User: The target is a bacterial thiamine pyrophosphate enzyme TPP-binding domain-containing protein.

Target sequence: MNRVEALEIWAKYRGDSPAVTGPSFGGRVLYAIAHRPATIYNMELGYPTAVCLGLALSLPSQRVYAVEGDGSMLAGLATLTTIGRYQPENLVILVIDNRAYVTTGSIPSATSAGTDLVAIAKGAGIAEAHRTTDPAELDRVMARAATEKGPFFIVASIEQEDMRAVGKSAAMPFDIVESSIRFRRTLEDRGLVPPIWAV

Starting nanobody, numbered sequentially: QVQLVESGGGVVQPGRSLRLSCAASGFTISNPTIGWYRQAPGKQRELVASIVVSINYINYADSVKGRFTISRDNSKNTMYLQMNSLKPEDTAVYYCATRIYENGQIYTYWGQGTQVTVSS

Here is the predicted structure of the unmutated complex.
């Protein structure tokens, strides 16, 4: 499957729920195809899952979605042990695994050398850890993740991409600061968090 | 109302080229995800090529990389598929499609299809 197919399936089940995306291209694609107000874009490399863990613990009535690249997940891998400890039932993690860092020439990541993120998640105490390789598999697992008790850790294996031309034409209208402010205001409007001035 | 009309299909010999066109109406191709799909006899419909238009993000099926090129002309509201070095395995009905995200839902709109036959 390609990145668009994976993100379209994810977006169908994520709906309006709070979500956090990492830096660079994954967030740009999501913004272009299925933007929702309760989304933080351009979260720092290695942090989307950690931020979503905090959100899930703080917002138990909300399902919280993290979208990671494989490199970003590897950079924040220790967070999986904290997820295993706290078992946040409302946390769903999607890792888009292209087996390379998002650069020209497809520089290999550790997952291309045999690192199994699903096995690591299971070893960290995350029982609902799944690898998916086609859109039908991802759809079935995401349907479960949207309604069943988590945490869910889902790896979508995608085809390798040539990103050199795309990055230059893909501009998001807001950075992480602006997207975080808009995200917070959206949660305020939903009555999920107090006004920023009340904290 | 969204409409898509394919043209340019036909019968060609292996190694030849065809150019498919898809005329769009009821939406502007500058905003959605647009693409080409194909369905061979007895097989499931498969993605051939797509564009996320706002960011010019193009995906090709591995079986067509380096041979096929997707493009668009916004002034004509038309999408194209240039098919070079055609093989018998490329024989299929080719569909253009658009995917529009509205109200938290993704809607897919299909053309009627155009037949491409590659045979000696």
């Amino acid at each position: 499957m390609n990145r668009v197919e994976a993100l379209e399936i994810w977006a169908k089940y994520r709906g309006d729920s709070p979500a956090v995306t990492g830096p660079s291209f994954g967030g740009r694609v999501l913004y272009a195809i299925a933007h929702r107000p309760a989304t933080i874009y351009n979260m720092e490399l290695g942090y989307p899952t950690a931020v979503c863990l905090g959100l899930a613990l703080s917002l138990p009535s909300q399902r919280v979605y993290a979208v990671e690249g494989d490199g970003s997940m590897l950079a924040g891998l220790a967070t999986l042990t904290t997820i295993g400890r706290y078992q946040p039932e409302n946390l769903v993690i999607l890792v888009i695994d292209n087996r390379a860092y998002v650069t020209t020439g497809s520089i290999p990541s550790a997952t291309s050398a045999g690192t199994d993120l699903v096995a690591i998640a299971k070893g960290a105490g995350i029982a609902e850890a799944h690898r998916t390789t086609d859109p039908a598999e991802l759809d079935r697992v995401m349907a479960r993740a949207a309604t069943e008790k988590g945490p869910f850790f889902i790896v979508a294996s995608i085809e390798q991409e040539d990103m050199r031309a795309v990055g230059k034409s893909a501009a998001m209208p807001f950075d992480i600061v602006e997207s975080s402010i808009r995200f917070r205001r959206t949660l305020e409007d939903r009555g999920l968090v107090p006004p920023i001035w009340a904290v | 109302q969204v409409q898509l009309v394919e043209s340019g299909g036909g019968v060609v010999q292996p190694g030849r080229s065809l150019r498919l066109s898809c005329a769009a109406s009821g939406f502007t191709i500058s905003n959605p995800t647009i693409g080409w799909y194909r369905q061979a006899p007895g097989k499931q419909r498969e993605l051939v090529a797509s564009i996320v238009v706002s960011i010019n993000y193009i995906n090709y099926a591995d079986s067509v990389k380096g041979r096929f090129t997707i493009s668009r002309d916004n002034s004509k509201n038309t999408m194209y598929l240039q098919m070079n070095s055609l093989k018998p395995e490329d024989t299929a009905v080719y569909y253009c499609a658009t995917r529009i995200y509205e109200n938290g839902q993704i809607y897919t709109y299909w053309g009627q299809g155009t037949q491409v036959t590659v045979s000696s």

Model: All structures and binding outcomes here are computational predictions, not measurements.

User: The first trial makes Ile55→Met in the binder's CDR2 and Arg99→Tyr in CDR3. What happens?

Model: Predicted affinity is far lower. Originally, Ile55 rests against target Phe25, Val29, Ala32 and Ala170, while Arg99 forms a salt bridge with target Glu8. The variant has no reliable pose. Tyrosine cannot supply that positive charge, but either edit could be responsible.

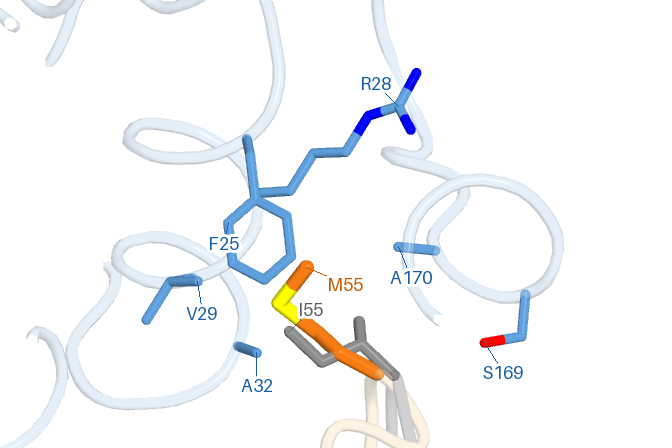
Ile55→Met overlaid on the earlier pose near target Phe25, Val29 and Ala32, with the old side chain gray, the new orange and target residues blue. Each close-up shows one of several predicted models, with close polar atoms joined by dashes; the text counts only contacts that most of the models share.

User: What about Asn59→Asp in CDR2?

Model: Predicted binding is greatly reduced. Asn59 lies against target Asn2, and the aspartate variant cannot be placed with confidence. The shape hardly changes, so the likely problem is the added negative charge or the lost hydrogen-bond donor.

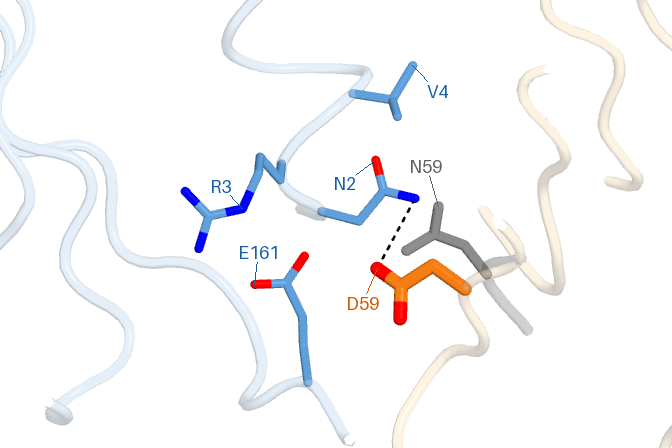
Asn59→Asp near target Asn2, Val4 and Glu161.

User: And Tyr57→Met with Asn59→Ser, both in CDR2?

Model: The pair comes out far behind in the prediction. Tyr57 contacts target Arg3, Val4, Phe25, Val29 and Val166 and hydrogen-bonds to Glu161. Methionine has neither ring nor hydroxyl, and serine may reach target Asn2 less well. No dependable pose emerges, and the two effects cannot be separated.

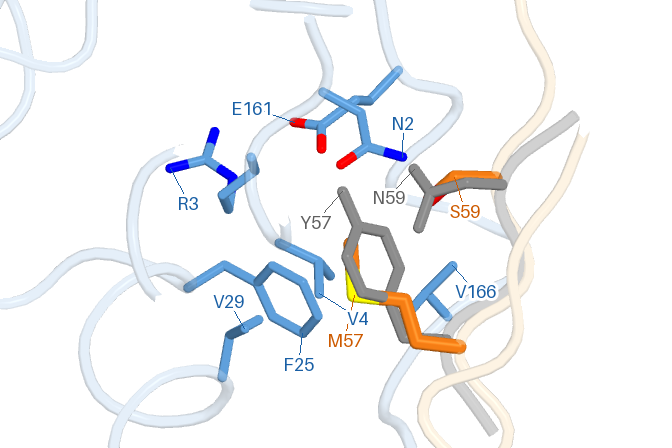
Tyr57→Met and Asn59→Ser near target Asn2, Phe25 and Glu161.

User: How does Tyr101→Arg in CDR3 fare?

Model: Predicted affinity decreases sharply. Tyr101 sits against target Ile33, Ala34 and Arg36. Replacing its ring with a positive charge beside that arginine is plausibly unfavorable, although the variant's placement is too uncertain to confirm this.

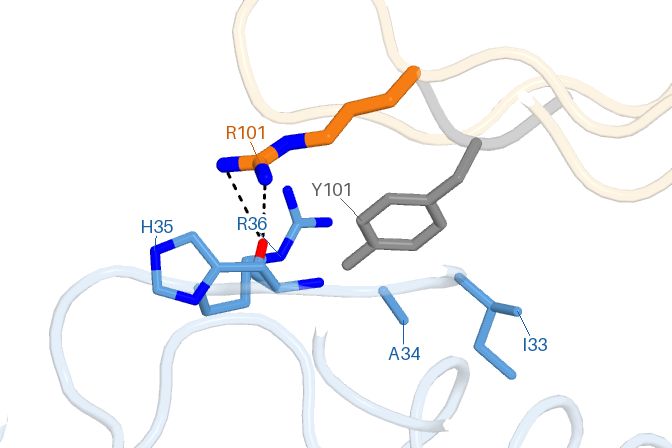
Tyr101→Arg near target Ile33, Ala34 and Arg36.

User: What does Arg99→Lys in CDR3 do?

Model: Predicted affinity increases, and Lys99 enters the working design. Both side chains contact target Glu8 and form a salt bridge with it. Lysine preserves the charge pairing with a smaller tip, but the contacts do not explain its advantage.

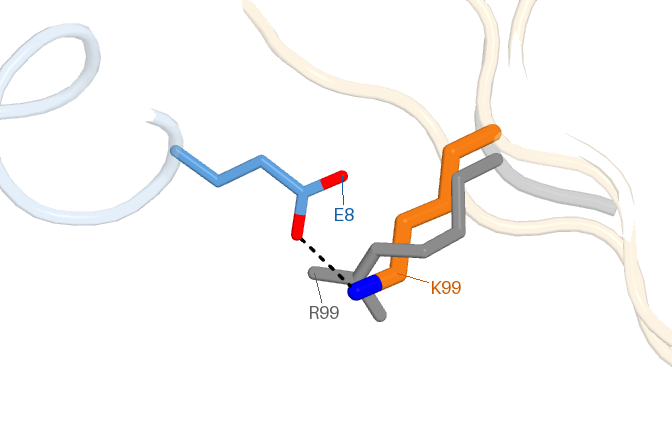
Arg99→Lys beside target Glu8.

User: How about Ser54→Gln in CDR2 with Ile106→Tyr in CDR3?

Model: Predicted affinity is much lower than the working design's. Ser54 only grazes target Ala32 and Ser169, while Ile106 leans on target Glu8. Both replacements are bulkier and might crowd the interface, but there is no trustworthy pose to check.

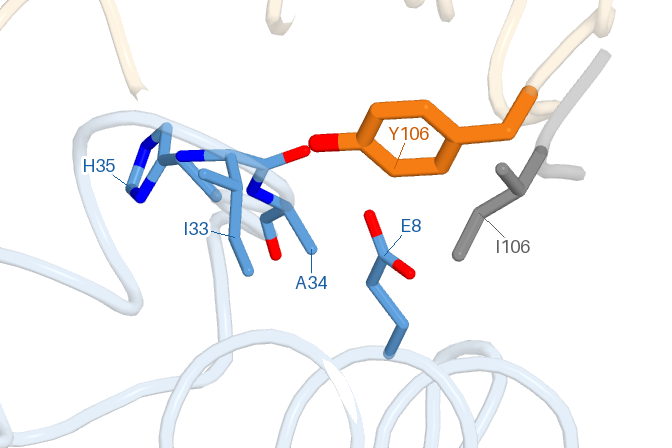
Ile106→Tyr overlaid on the earlier pose near target Glu8, Ile33 and His35.

User: And Val52→Ile in CDR2 with Asn103→Asp in CDR3?

Model: Predicted binding is reduced, so the working design stays. Ile52 keeps valine's contact with target Ile33 and also reaches Val29. Binder position 103 only brushes target Arg36, before and after. These contacts neither explain the decline nor assign it to one edit.

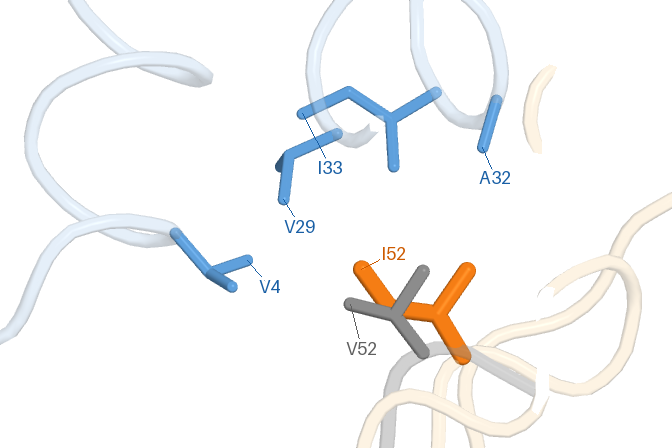
Val52→Ile near target Val29, Ala32 and Ile33.

User: What follows from Thr33→Tyr in CDR1 with Ile100→Leu in CDR3?

Model: Predicted affinity is far higher, and both edits join the working design. Binder Thr33 scarcely reaches target Ile33, whereas tyrosine settles against it and target Val4. Binder position 100 has no steady target contact with either side chain.

The pose also shifts. In the binder's framework, Tyr37 now touches and hydrogen-bonds to target Glu8, and Leu47 meets target Val4. Binder Val52 and Tyr101 lose their packing against target Ile33, and binder Ile106 leaves Glu8. A ring covering hydrophobic surface is a plausible benefit, but Leu100 could contribute indirectly.

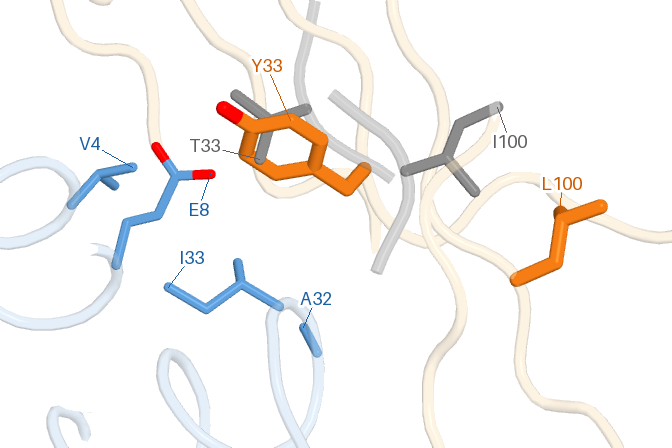
Thr33→Tyr and Ile100→Leu with target Val4, Glu8 and Ile33.

User: What about Asn56→Ile and Tyr57→Asp in CDR2?

Model: This variant falls far behind in the prediction and has no convincing pose. Asn56 only skims target Ala165 and Val166, but Tyr57 covers the patch around target Phe25 and bonds to Glu161. Aspartate would remove the ring and bring like charges together, a likely cost, though the trial does not isolate it.

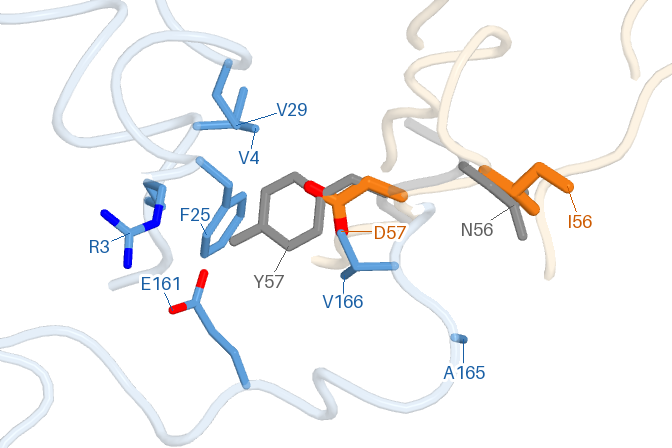
Asn56→Ile and Tyr57→Asp overlaid on the earlier pose near target Phe25, Glu161 and Val166.

User: And Tyr33→Phe in CDR1 with Ser54→Thr in CDR2?

Model: Predicted binding is essentially unchanged, and neither edit is kept. Phe33 contacts target Val4 and Ile33 just as tyrosine does, suggesting that the hydroxyl is dispensable. Thr54, like serine, makes only glancing contacts around target Ala32.

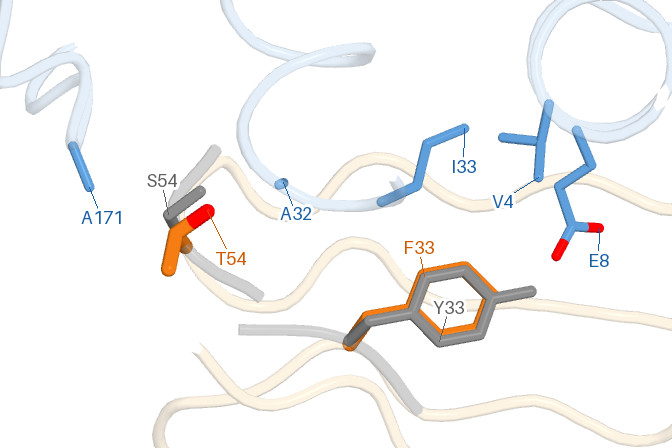
Tyr33→Phe and Ser54→Thr near target Val4, Ala32 and Ile33.

User: How do Tyr33→Arg in CDR1 and Val52→Ser in CDR2 fare?

Model: Predicted affinity decreases steeply. Binder Tyr33 covers target Val4 and Ile33, which Val52 also touches lightly. Charged and polar replacements probably suit this hydrophobic surface poorly, but the variant cannot be positioned reliably, and neither edit is tested alone.

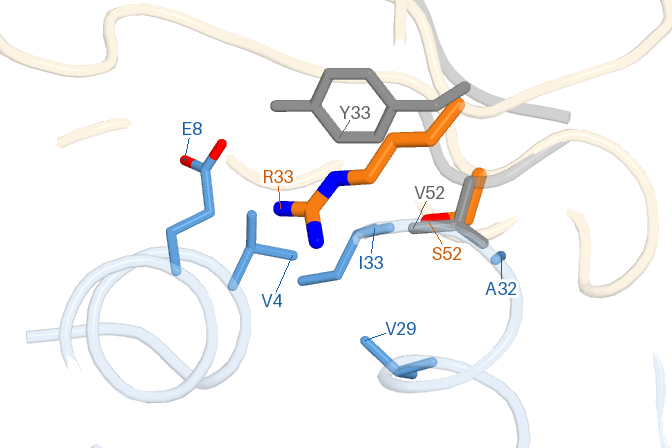
Tyr33→Arg and Val52→Ser overlaid on the earlier pose near target Val4, Ala32 and Ile33.

User: What about Ile55→Asn in CDR2 with Ile106→Leu in CDR3?

Model: Predicted binding is much reduced. Asn55 keeps the backbone hydrogen bond with target Gly167, but trades contacts with Phe25, Arg28 and Ala170 for Val166 and Gly167. Leu106 still lies along target Ile33, Ala34 and His35, yet loses Ala32 and the hydrogen bonds to His35 and Arg36.

Elsewhere, binder Tyr57, Gly104 and Gln105 lose contacts, while Tyr101 gains a hydrogen bond to the backbone of target Tyr31. Poorer fit in either loop could account for the result.

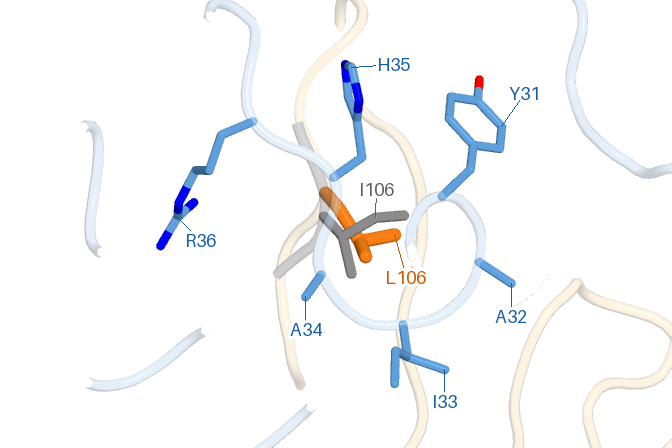
Ile106→Leu near target Ile33, His35 and Arg36.

User: And Ile55→Lys alone?

Model: Predicted affinity is far lower, with no credible pose. Binder Ile55 nestles against target Phe25, Arg28 and Ala170. Lysine would put a positive charge near that arginine and give up a branched hydrophobic shape, which this position appears to prefer.

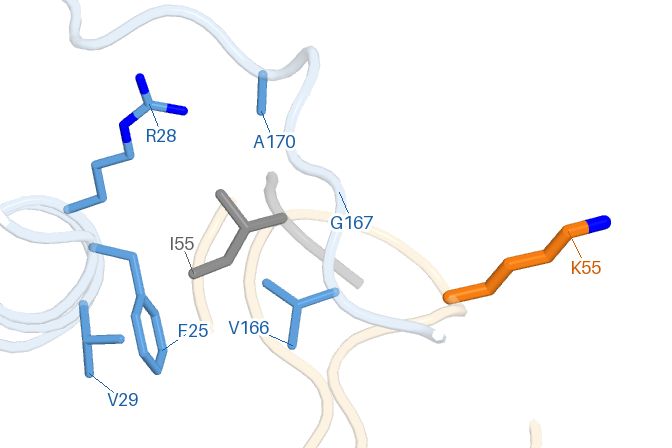
Ile55→Lys overlaid on the earlier pose near target Phe25, Arg28 and Ala170.

User: What happens with Val52→Ile in CDR2 and Gln105→Gly in CDR3?

Model: Predicted binding is improved, and the working design takes both edits. Ile52 presses against target Val29 and Ala32, where valine makes only light contact with the helix. Gly105 gives up glutamine's contact with target Arg36, which binder Tyr107 now meets. Binder Tyr101 and Ile106 lose contact with target Tyr31 and Ala32, respectively.

Val52→Ile also appears in an earlier losing pair, with a different partner and pose. Its value may depend on context, or glycine may supply the gain.

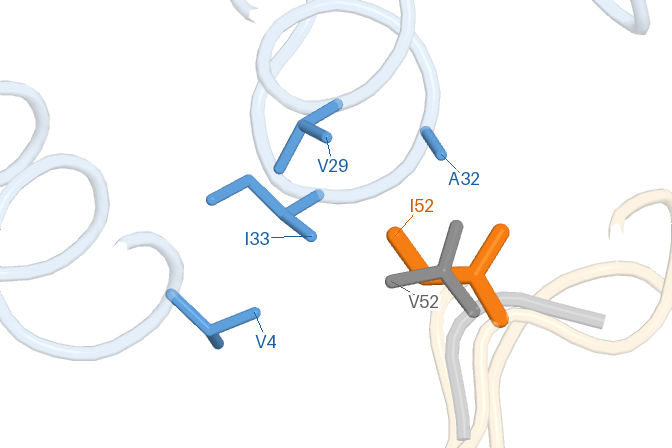
Val52→Ile near target Val4, Val29 and Ala32.

User: And Tyr33→Phe in CDR1 with Tyr57→Asn in CDR2?

Model: The prediction puts this pair far behind. Phe33 retains target Ile33 and adds Val4. Asn57 keeps only target Phe25, losing Val4, Val29, Val166 and the Glu161 hydrogen bond. Binder Ile106 regains target Ala32, but Ile52 loses it, and Ile55 loses its bond to target Gly167. Since Phe33 is tolerated in an earlier trial, Asn57 is the likelier cause.

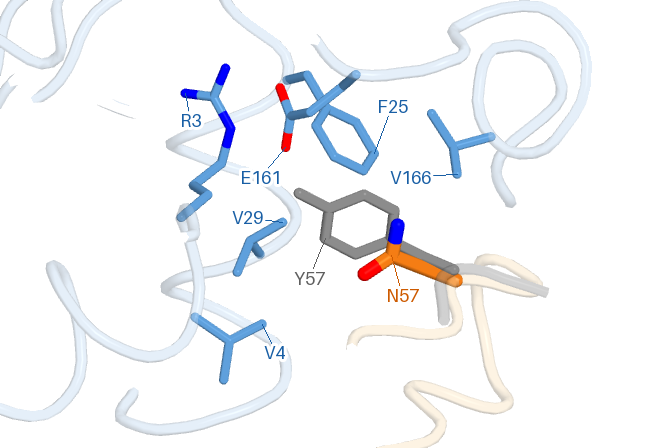
Tyr57→Asn near target Phe25, Val29 and Glu161.

User: Which design is best overall?

Model: The working design carrying Thr33→Tyr, Val52→Ile, Arg99→Lys, Ile100→Leu and Gln105→Gly. Its predicted affinity is far higher than the starting design's, and its interface is modelled with confidence.

Final sequence: QVQLVESGGGVVQPGRSLRLSCAASGFTISNPYIGWYRQAPGKQRELVASIIVSINYINYADSVKGRFTISRDNSKNTMYLQMNSLKPEDTAVYYCATKLYENGGIYTYWGQGTQVTVSS

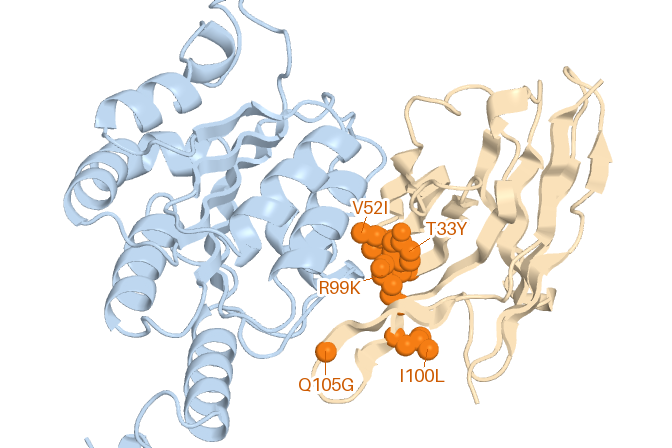
The final complex, with the target pale blue, the binder pale orange and side chains that differ from the start as orange spheres.

User: What does this target want from a binder?

Model: The predictions favor hydrophobic coverage of target Val4, Phe25, Val29, Ala32 and Ile33. The binder supplies this through an aromatic ring at 33, isoleucines at 52 and 55, and Tyr57, which also hydrogen-bonds to target Glu161.

Around that patch, they favor lysine over arginine at binder position 99, joining Tyr37 at target Glu8, and neutral Asn59 against target Asn2. Binder Ile106 lies along target Ile33 to His35 and, like Gly104, hydrogen-bonds through its backbone to His35.

The single edits argue against Asp59, Lys55 and Arg101 in the binder. The paired edits, with less certainty about cause, warn against replacing Tyr57 or Ile106, removing the positive charge at 99, or putting charged or small polar side chains at 33 and 52.